Student: Which surface of the target does this nanobody cover?

Tutor: A patch of the Alteromonadaceae sulfurtransferase TusD, made of the end of a helix, two proline-containing loops and the strands beside them. Every structure and binding outcome here is a computed prediction, with no experimental measurement behind it.

Student: The target sequence is MATFGLLVTHAPFEQQHAFTAYRFALSALALGHEIKGVFFYQAGVQNANSYQAGHSDEFNVHQAWVELSAQHGIPLNVCVTAANRRGVINAQDAKDNDRQGFNLTEPFIEVGLGDLVQLSQVSDRVIQF

The starting nanobody is QVQLVESGGALVQPGGSLRLSCAASGFTFSDYLMRWYRQAPGKEREWVAAIFVRSGIATYEDSVKGRFTISRDDARNTVYLQMNSLKPEDTAVYYCAAIDFARLGGFLRRGEEEHWGQGTQVTVSS

Computed backbone of the complex, before any changes:
């Protein structure tokens, strides 16, 4: 058994990177490995955007992360600075900035880059996607 | 100290319904991921359903989708599992579980453990 952290830096639907990260997580769990957490950074914060719309025949990576987190208790950490810069905001951020809505909710949680450091300290490997 | 107490398990006929309750205390209820597991005799414990208490987002294992509904009552710090269209294969001890999903960010907490109730027996038999 090994422990993994996942660093996701690409948005869903543009390329296969986010989907590949999800598939890696499923395979690792099926093989008895542990996923300590997923850190969404840069464009990857768009995985947390609950407002994304897709064609009905497209795989919904956002929903896939939600289900994975609920089933396995895997933290889904989103860089707060990268998210806010890209219009991915939670209810508190929306309130604090007089916005009319928000698109980041549980299980995605805003964090600082210190949490990426912690992820690397508790994982045997951190894999970037 | 987190305490979880399940109740509502009973003997029921196939096709019947039950509602399980998990009363929680000793923590800020809204910060938790609450889950139901079940364990049939001679089998490994399996995940059944989960709810993120703050958002109300719920997910289910494939074999129970459409039949089971997880919900919460924030005023009573209680999570429910409504089980409809029960089948003999649903016979198991059902466990409530809780894990702190952290309102202060996604700290990867070394040694953070999932808390478990003592379980409630559900038997589906004709």
């Amino acid at each position: 058994m090994a422990t993994f952290g996942l660093l996701v830096t690409h948005a869903p639907f543009e390329q296969q990177h986010a989907f590949t990260a999800y598939r890696f997580a499923l395979s690792a769990l099926a093989l008895g490995h542990e996923i300590k957490g997923v850190f969404f950074y840069q464009a990857g914060v768009q995985n947390a955007n609950s407002y994304q719309a897709g064609h009905s025949d497209e795989f919904n990576v956002h929903q896939a992360w939600v289900e994975l987190s609920a089933q396995h208790g895997i933290p889904l950490n989103v860089c707060v600075t990268a998210a806010n810069r890209r219009g991915v905001i939670n209810a508190q951020d929306a309130k604090d900035n007089d916005r009319q809505g928000f698109n980041l909710t549980e299980p995605f949680i805003e964090v600082g880059l210190g949490d990426l450091v912690q992820l690397s300290q508790v994982s045997d490997r951190v894999i970037q996607f | 100290q987190v305490q979880l107490v399940e109740s509502g398990g009973a003997l029921v006929q196939p096709g019947g319904s039950l509602r399980l309750s998990c009363a929680a205390s000793g923590f800020t209820f809204s910060d938790y991921l609450m889950r139901w597991y079940r364990q049939a005799p001679g089998k490994e414990r399996e995940w059944v359903a989960a709810i993120f208490v703050r958002s109300g987002i719920a997910t289910y294992e494939d074999s129970v989708k459409g039949r089971f509904t997880i919900s919460r009552d924030d005023a009573r710090n209680t999570v429910y599992l409504q089980m409809n269209s029960l089948k003999p294969e649903d016979t198991a001890v059902y466990y409530c579980a809780a894990i702190d999903f952290a309102r202060l960010g996604g700290f990867l907490r070394r040694g953070e453990e999932e808390h478990w109730g003592q379980g409630t027996q559900v038997t589906v038999s004709s």

Numbering runs sequentially along each chain, without an antibody scheme. With this nanobody as the baseline, what does S30->Y/F52->H/G105->Q do?

Tutor: In CDR2, F52 lies against the target's S69, A70, E106 and P107. S30 has no lasting contact, and G105 grazes target V111. The mutant scores far below the baseline and has no reliable pose. Losing the hydrophobic ring may matter, but the three effects can't be separated.

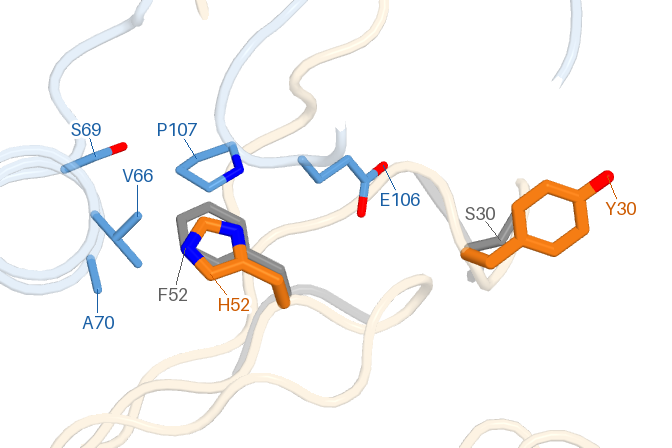
F52->H and S30->Y with target V66, S69, A70, E106 and P107; old side chains are gray, new ones orange and target residues blue. Each close-up shows one of several predicted models, with close polar atoms joined by dashes; the discussion ignores those that don't recur across predictions.

Student: What about F101->W, in CDR3?

Tutor: F101 rests on target P107. This substitution is expected to help, and it joins the baseline. Tryptophan spreads across target G73, I74, P75, P107 and I109 and hydrogen bonds to the P107 backbone. Its larger ring probably bridges the two loops, while offering an NH donor that phenylalanine's ring lacks.

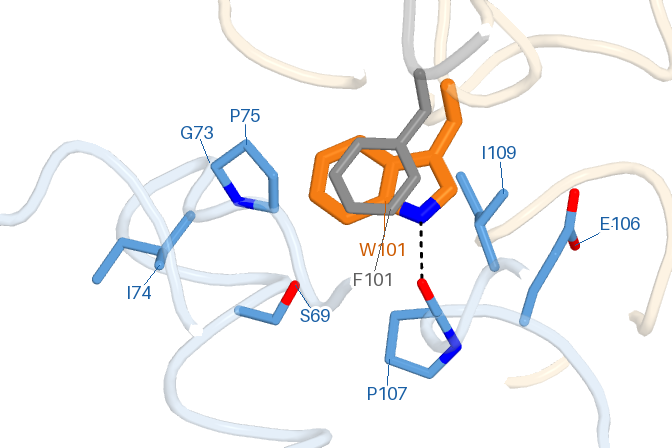
F101->W with target G73, I74, P75, P107 and I109.

Student: And W101->Y, replacing that bridge between target P75 and P107?

Tutor: It scores below the baseline. Tyrosine hydrogen bonds to target S69 and the L76 and P107 backbones, but no longer covers G73 and I74. Broad ring contact seems to count for more than extra hydrogen bonds.

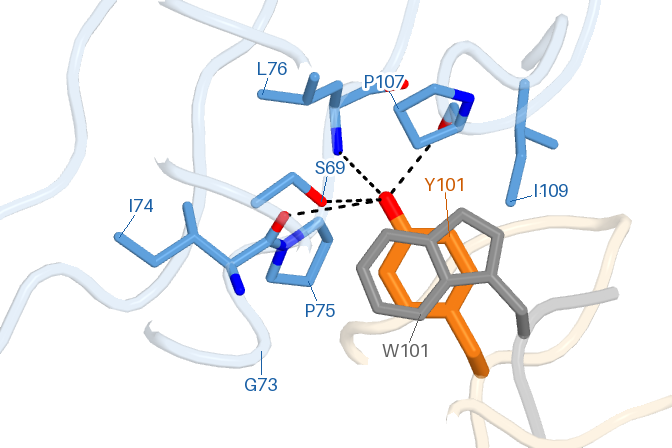
W101->Y with target S69, G73, I74, L76 and P107.

Student: How does F52->Y/I99->Y/G105->D fare?

Tutor: F52 sits on target A70, E106 and P107, while I99 and G105 only brush the target. The combination is expected to hurt. Y52 hydrogen bonds to target S69 and A70, Y99 meets target G73, and the D105 backbone bonds to target Q118. However, W101 loses its hydrogen bond, which may outweigh those gains.

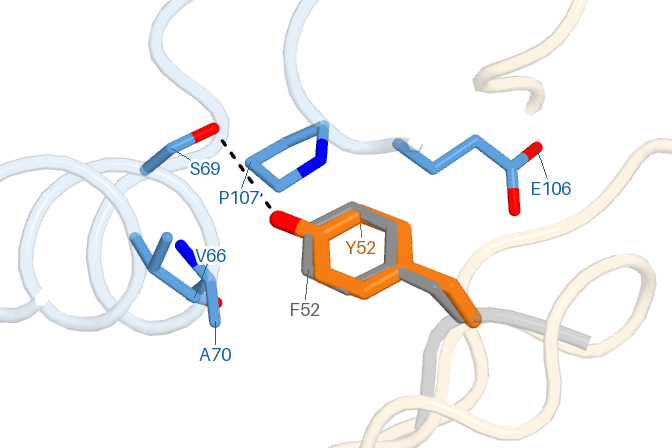
F52->Y with target V66, S69, A70, E106 and P107.

Student: What happens with R35->N?

Tutor: R35, in CDR1, hydrogen bonds to the backbone of target A70 and Q71. The mutant scores far lower, with no dependable pose. Carbonyls exposed at a helix end suit a long, positive donor, and asparagine is probably too short to reach them.

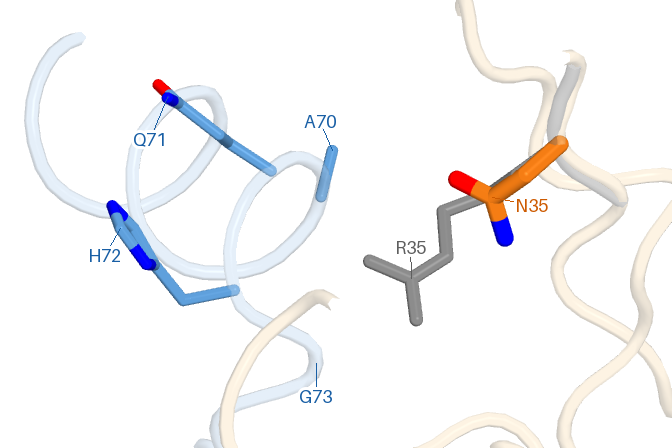
R35->N laid onto the baseline pose, with target A70, Q71, H72 and G73.

Student: And R54->K, in CDR2?

Tutor: R54 only skims target E106. The mutant scores about level with the baseline, so arginine stays. Lysine skims the same residue and preserves the charge, which probably explains the tie.

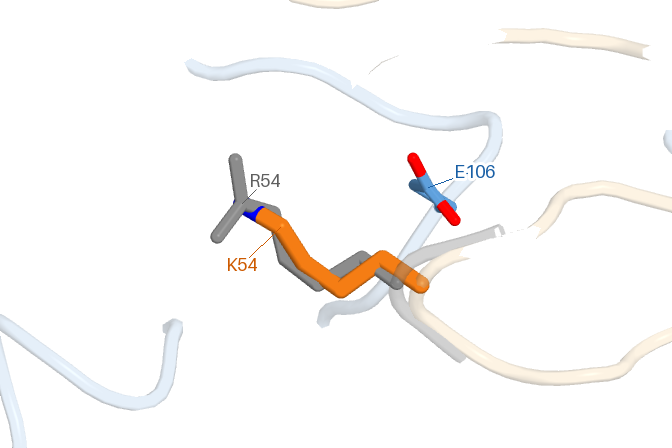
R54->K with target E106.

Student: What does F52->L do where the ring meets target A70, E106 and P107?

Tutor: It is expected to hurt badly. Leucine keeps only P107, and the binder's R35 and W101 each lose a hydrogen bond. The flat phenyl ring may help seat both of them.

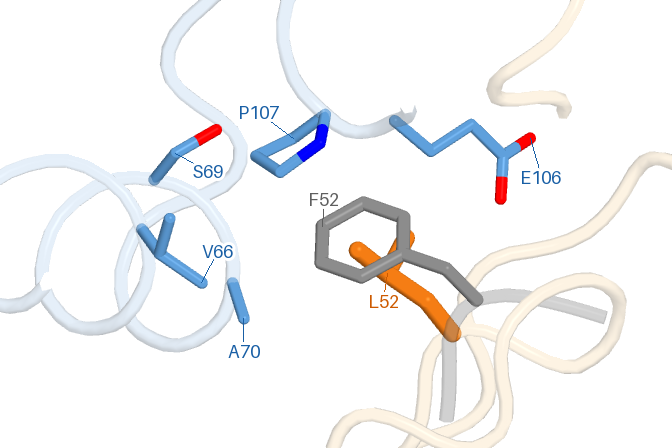
F52->L with target A70, E106 and P107.

Student: How about S55->Y?

Tutor: S55, in CDR2, hydrogen bonds to target E106. The mutant scores above the baseline and replaces it. Tyrosine trades that bonding for packing against target F102 and T105, while the binder's R54 and W101 settle against E106. The ring probably covers surface beyond serine's reach.

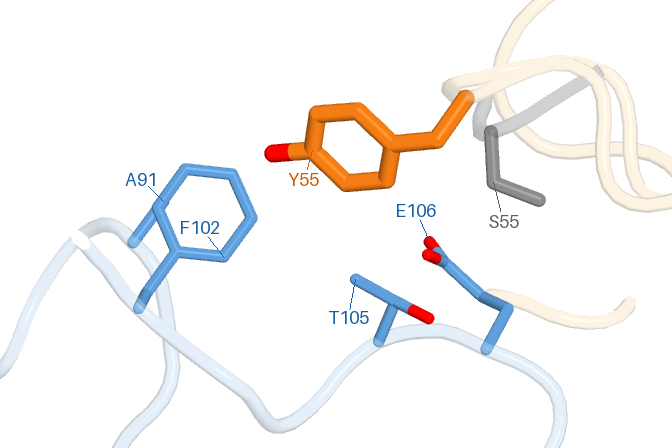
S55->Y with target A91, F102, T105 and E106.

Student: And R54->K/R109->I/R110->Q?

Tutor: R54 now forms a salt bridge with target E106, R109 grazes target G73 and P75, and R110 has no stable partner. This mutant scores far below the baseline. K54 touches E106 without the bridge, I109 has no steady contact, and Q110 brushes target K36. The lost bridge or reduced positive charge could be responsible, but neither is isolated.

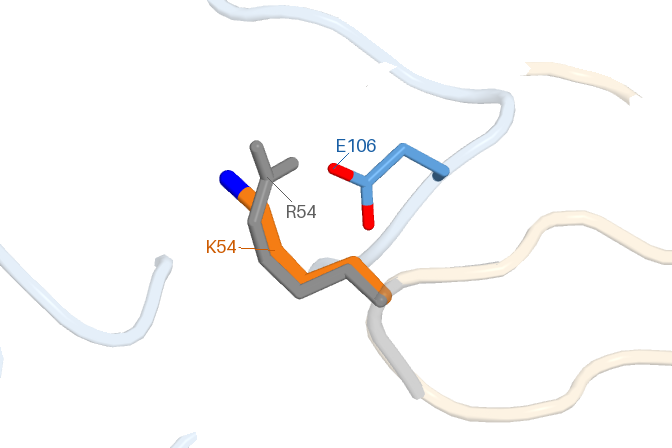
R54->K with target E106.

Student: What of R35->V, at the residue bonded to target A70 and Q71?

Tutor: Valine is expected to hurt greatly, and the nanobody can't be placed with confidence. A short hydrocarbon side chain cannot supply those hydrogen bonds, which is the likely cause.

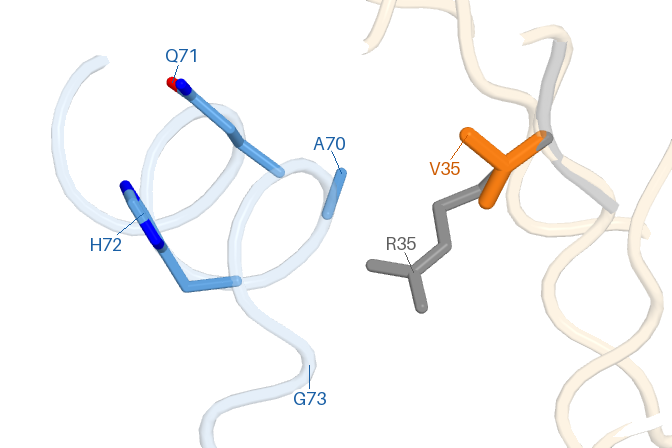
R35->V laid onto the baseline pose, with target A70, Q71, H72 and G73.

Student: How does I57->V/L104->I/G105->H compare?

Tutor: I57 lightly touches target V66, T105 and E106, L104 grazes target P75, and G105 has no lasting contact. The mutant scores about the same and isn't kept. V57 and I104 retain those faint contacts, and H105 just reaches target N77 and D115, so apparently little is gained or lost.

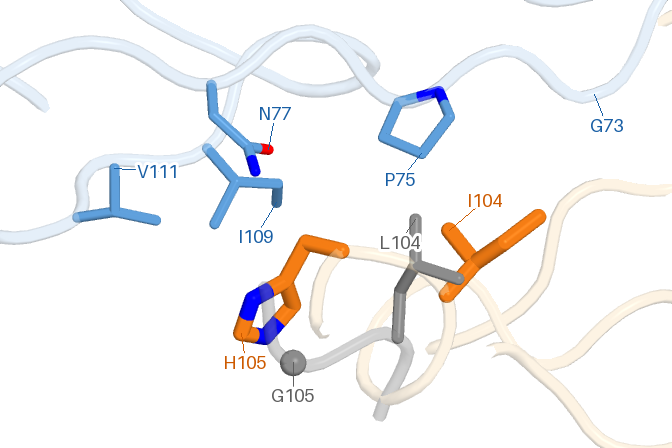
G105->H and L104->I with target P75, N77, I109 and V111.

Student: And L104->I/G105->H/G106->N?

Tutor: L104 and G105 start as before, and the G106 backbone hydrogen bonds to target D115. This set is expected to help and becomes the baseline. I104 presses on target P75, H105 on target I109 and V111, and F107 gains target V122. N106 loses the bond and merely grazes target Q118. Replacing that flexible glycine may reshape CDR3, though the previous mutant also differs at position 57, so the credit stays with the set.

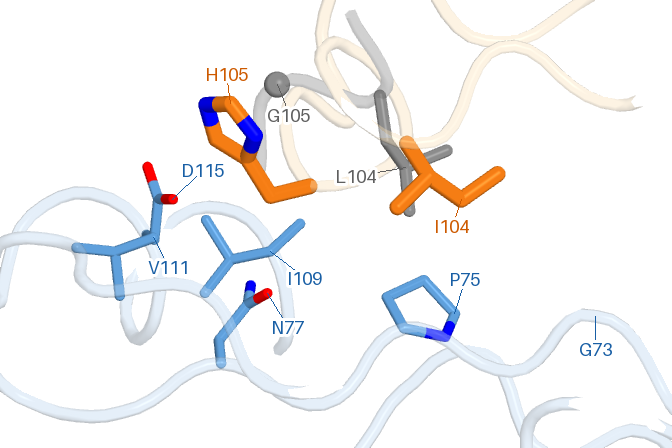
G105->H and L104->I with target P75, I109, V111 and D115.

Student: What about I99->V/W101->F/H105->G?

Tutor: I99 has no steady partner, W101 spans both target loops, and H105 covers target I109 and V111. The mutant scores far lower and yields no trustworthy pose. Shrinking two packing side chains together plausibly removes too much contact.

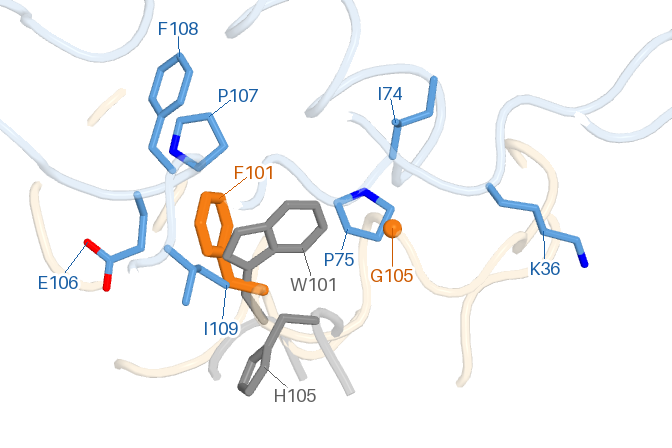
W101->F and H105->G laid onto the baseline pose, with target I74, P75, P107 and I109.

Student: And Y55->S/W101->F/I104->R?

Tutor: Y55 lies on target F102 and T105, W101 across the loops, and I104 on target P75. Together these substitutions are expected to hurt. S55 bonds to target E106 again and R104 to the target G73 backbone, but F101 covers less and lacks tryptophan's hydrogen bond, and R54 loses its salt bridge. Those losses probably dominate.

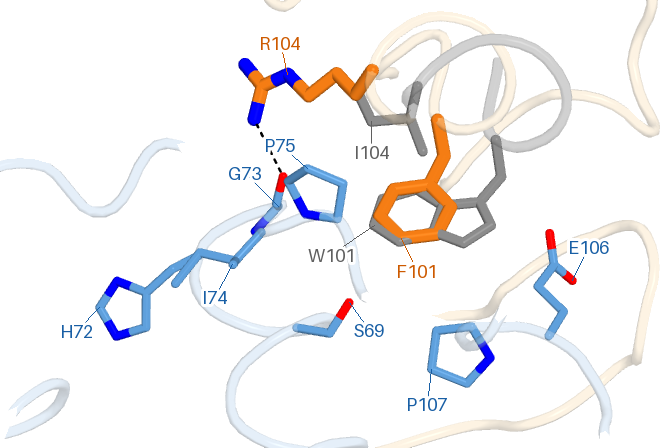
W101->F and I104->R with target G73, I74, P75 and P107.

Student: What does R35->W do beside target A70 and Q71?

Tutor: It scores below the baseline. Tryptophan keeps the hydrogen bond to A70 but loses the one to Q71. Partial bonding may explain why the drop is milder than with asparagine or valine.

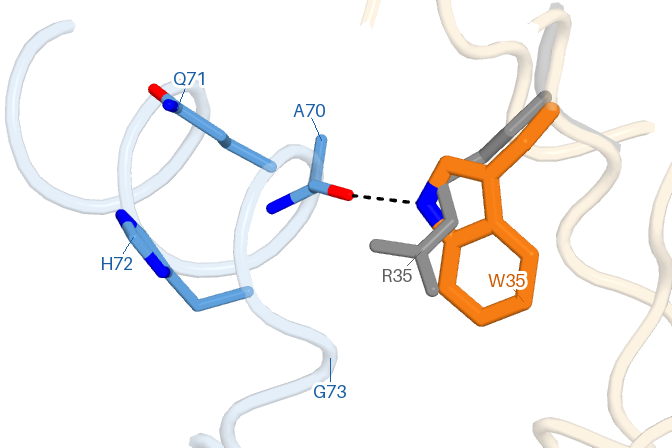
R35->W with target A70, Q71, H72 and G73.

Student: How about A50->L?

Tutor: A50, in CDR2, sits at the edge of contact with target A70. Leucine is expected to hurt severely, and no credible pose emerges. There is probably no room for it against the helix.

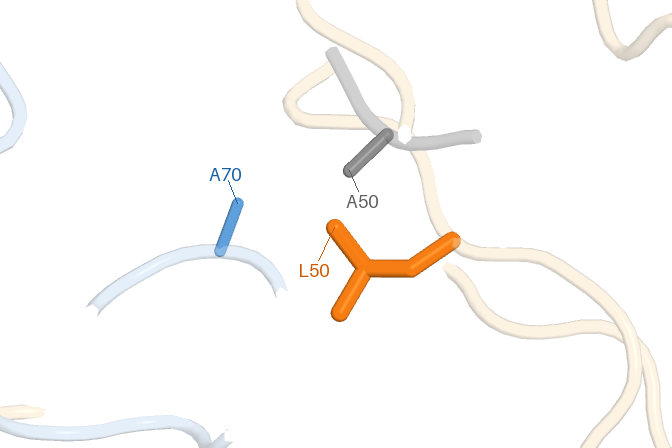
A50->L with target A70.

Student: And I104->R alone, where isoleucine lies on target P75?

Tutor: It scores on a par with the baseline, so isoleucine stays. Arginine still covers P75 and adds a hydrogen bond to the target G73 backbone; the contacts don't explain why that brings no gain. The drop with Y55->S/W101->F/I104->R therefore probably comes from the other substitutions.

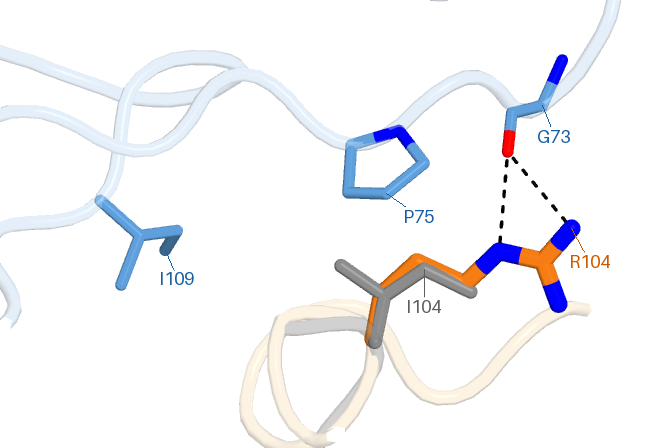
I104->R with target G73, P75 and I109.

Student: What happens with L33->F/R35->L/L108->S?

Tutor: L33 grazes target A70, R35 bonds to the helix end, and L108 leans on target Q118. The mutant scores far below the baseline, without a reliable pose. Losing R35 could be enough, judging by its other replacements, though the other two substitutions may contribute.

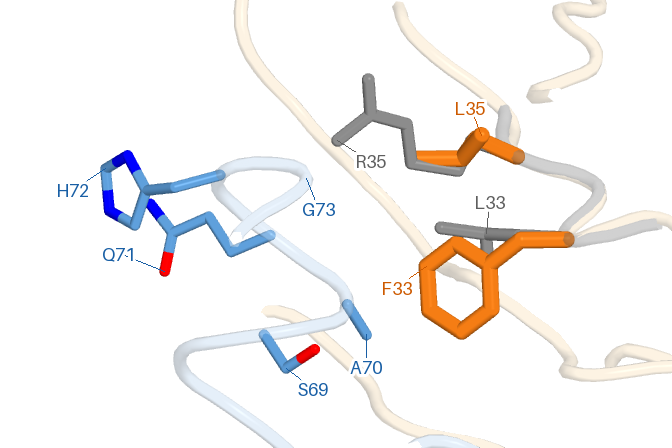
R35->L and L33->F laid onto the baseline pose, with target S69, A70, Q71 and H72.

Student: Which design is best overall?

Tutor: The one carrying S55->Y/F101->W/L104->I/G105->H/G106->N, which scores far above the start and has a confidently predicted interface. Its sequence is QVQLVESGGALVQPGGSLRLSCAASGFTFSDYLMRWYRQAPGKEREWVAAIFVRYGIATYEDSVKGRFTISRDDARNTVYLQMNSLKPEDTAVYYCAAIDWARIHNFLRRGEEEHWGQGTQVTVSS

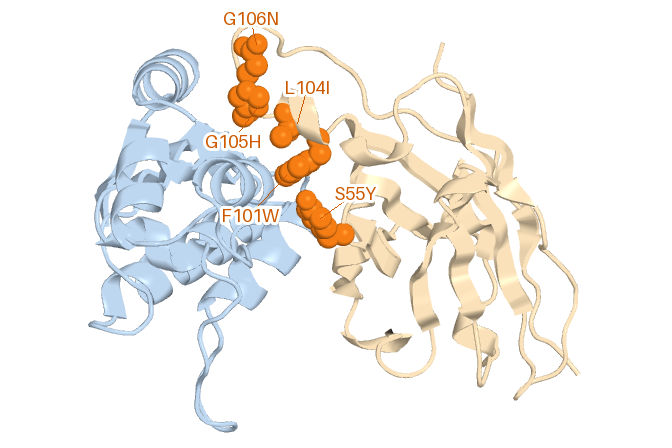
The whole final complex, with the target pale blue, the binder pale orange and side chains that differ from the start as orange spheres.

Student: So what does this target want from a binder?

Tutor: The predictions favor aromatic packing supported by hydrogen bonds to exposed backbone. On the binder, that means a long donor, arginine, at 35 for the helix end, phenylalanine at 52 against target A70 and P107, tryptophan at 101 across both proline loops, and tyrosine at 55 over target F102 and T105.

They also favor I104, H105 and N106 as a group, with CDR3 packing from target P75 to V122. Position 104 accepts arginine too, and R54 seems worth keeping once it pairs with target E106. They disfavor bulk at binder position 50, replacing R35 or F52, smaller rings at 101, and giving up the arginines at 54, 109 and 110 together. Extra hydrogen bonds alone are a poor guide to predicted binding here.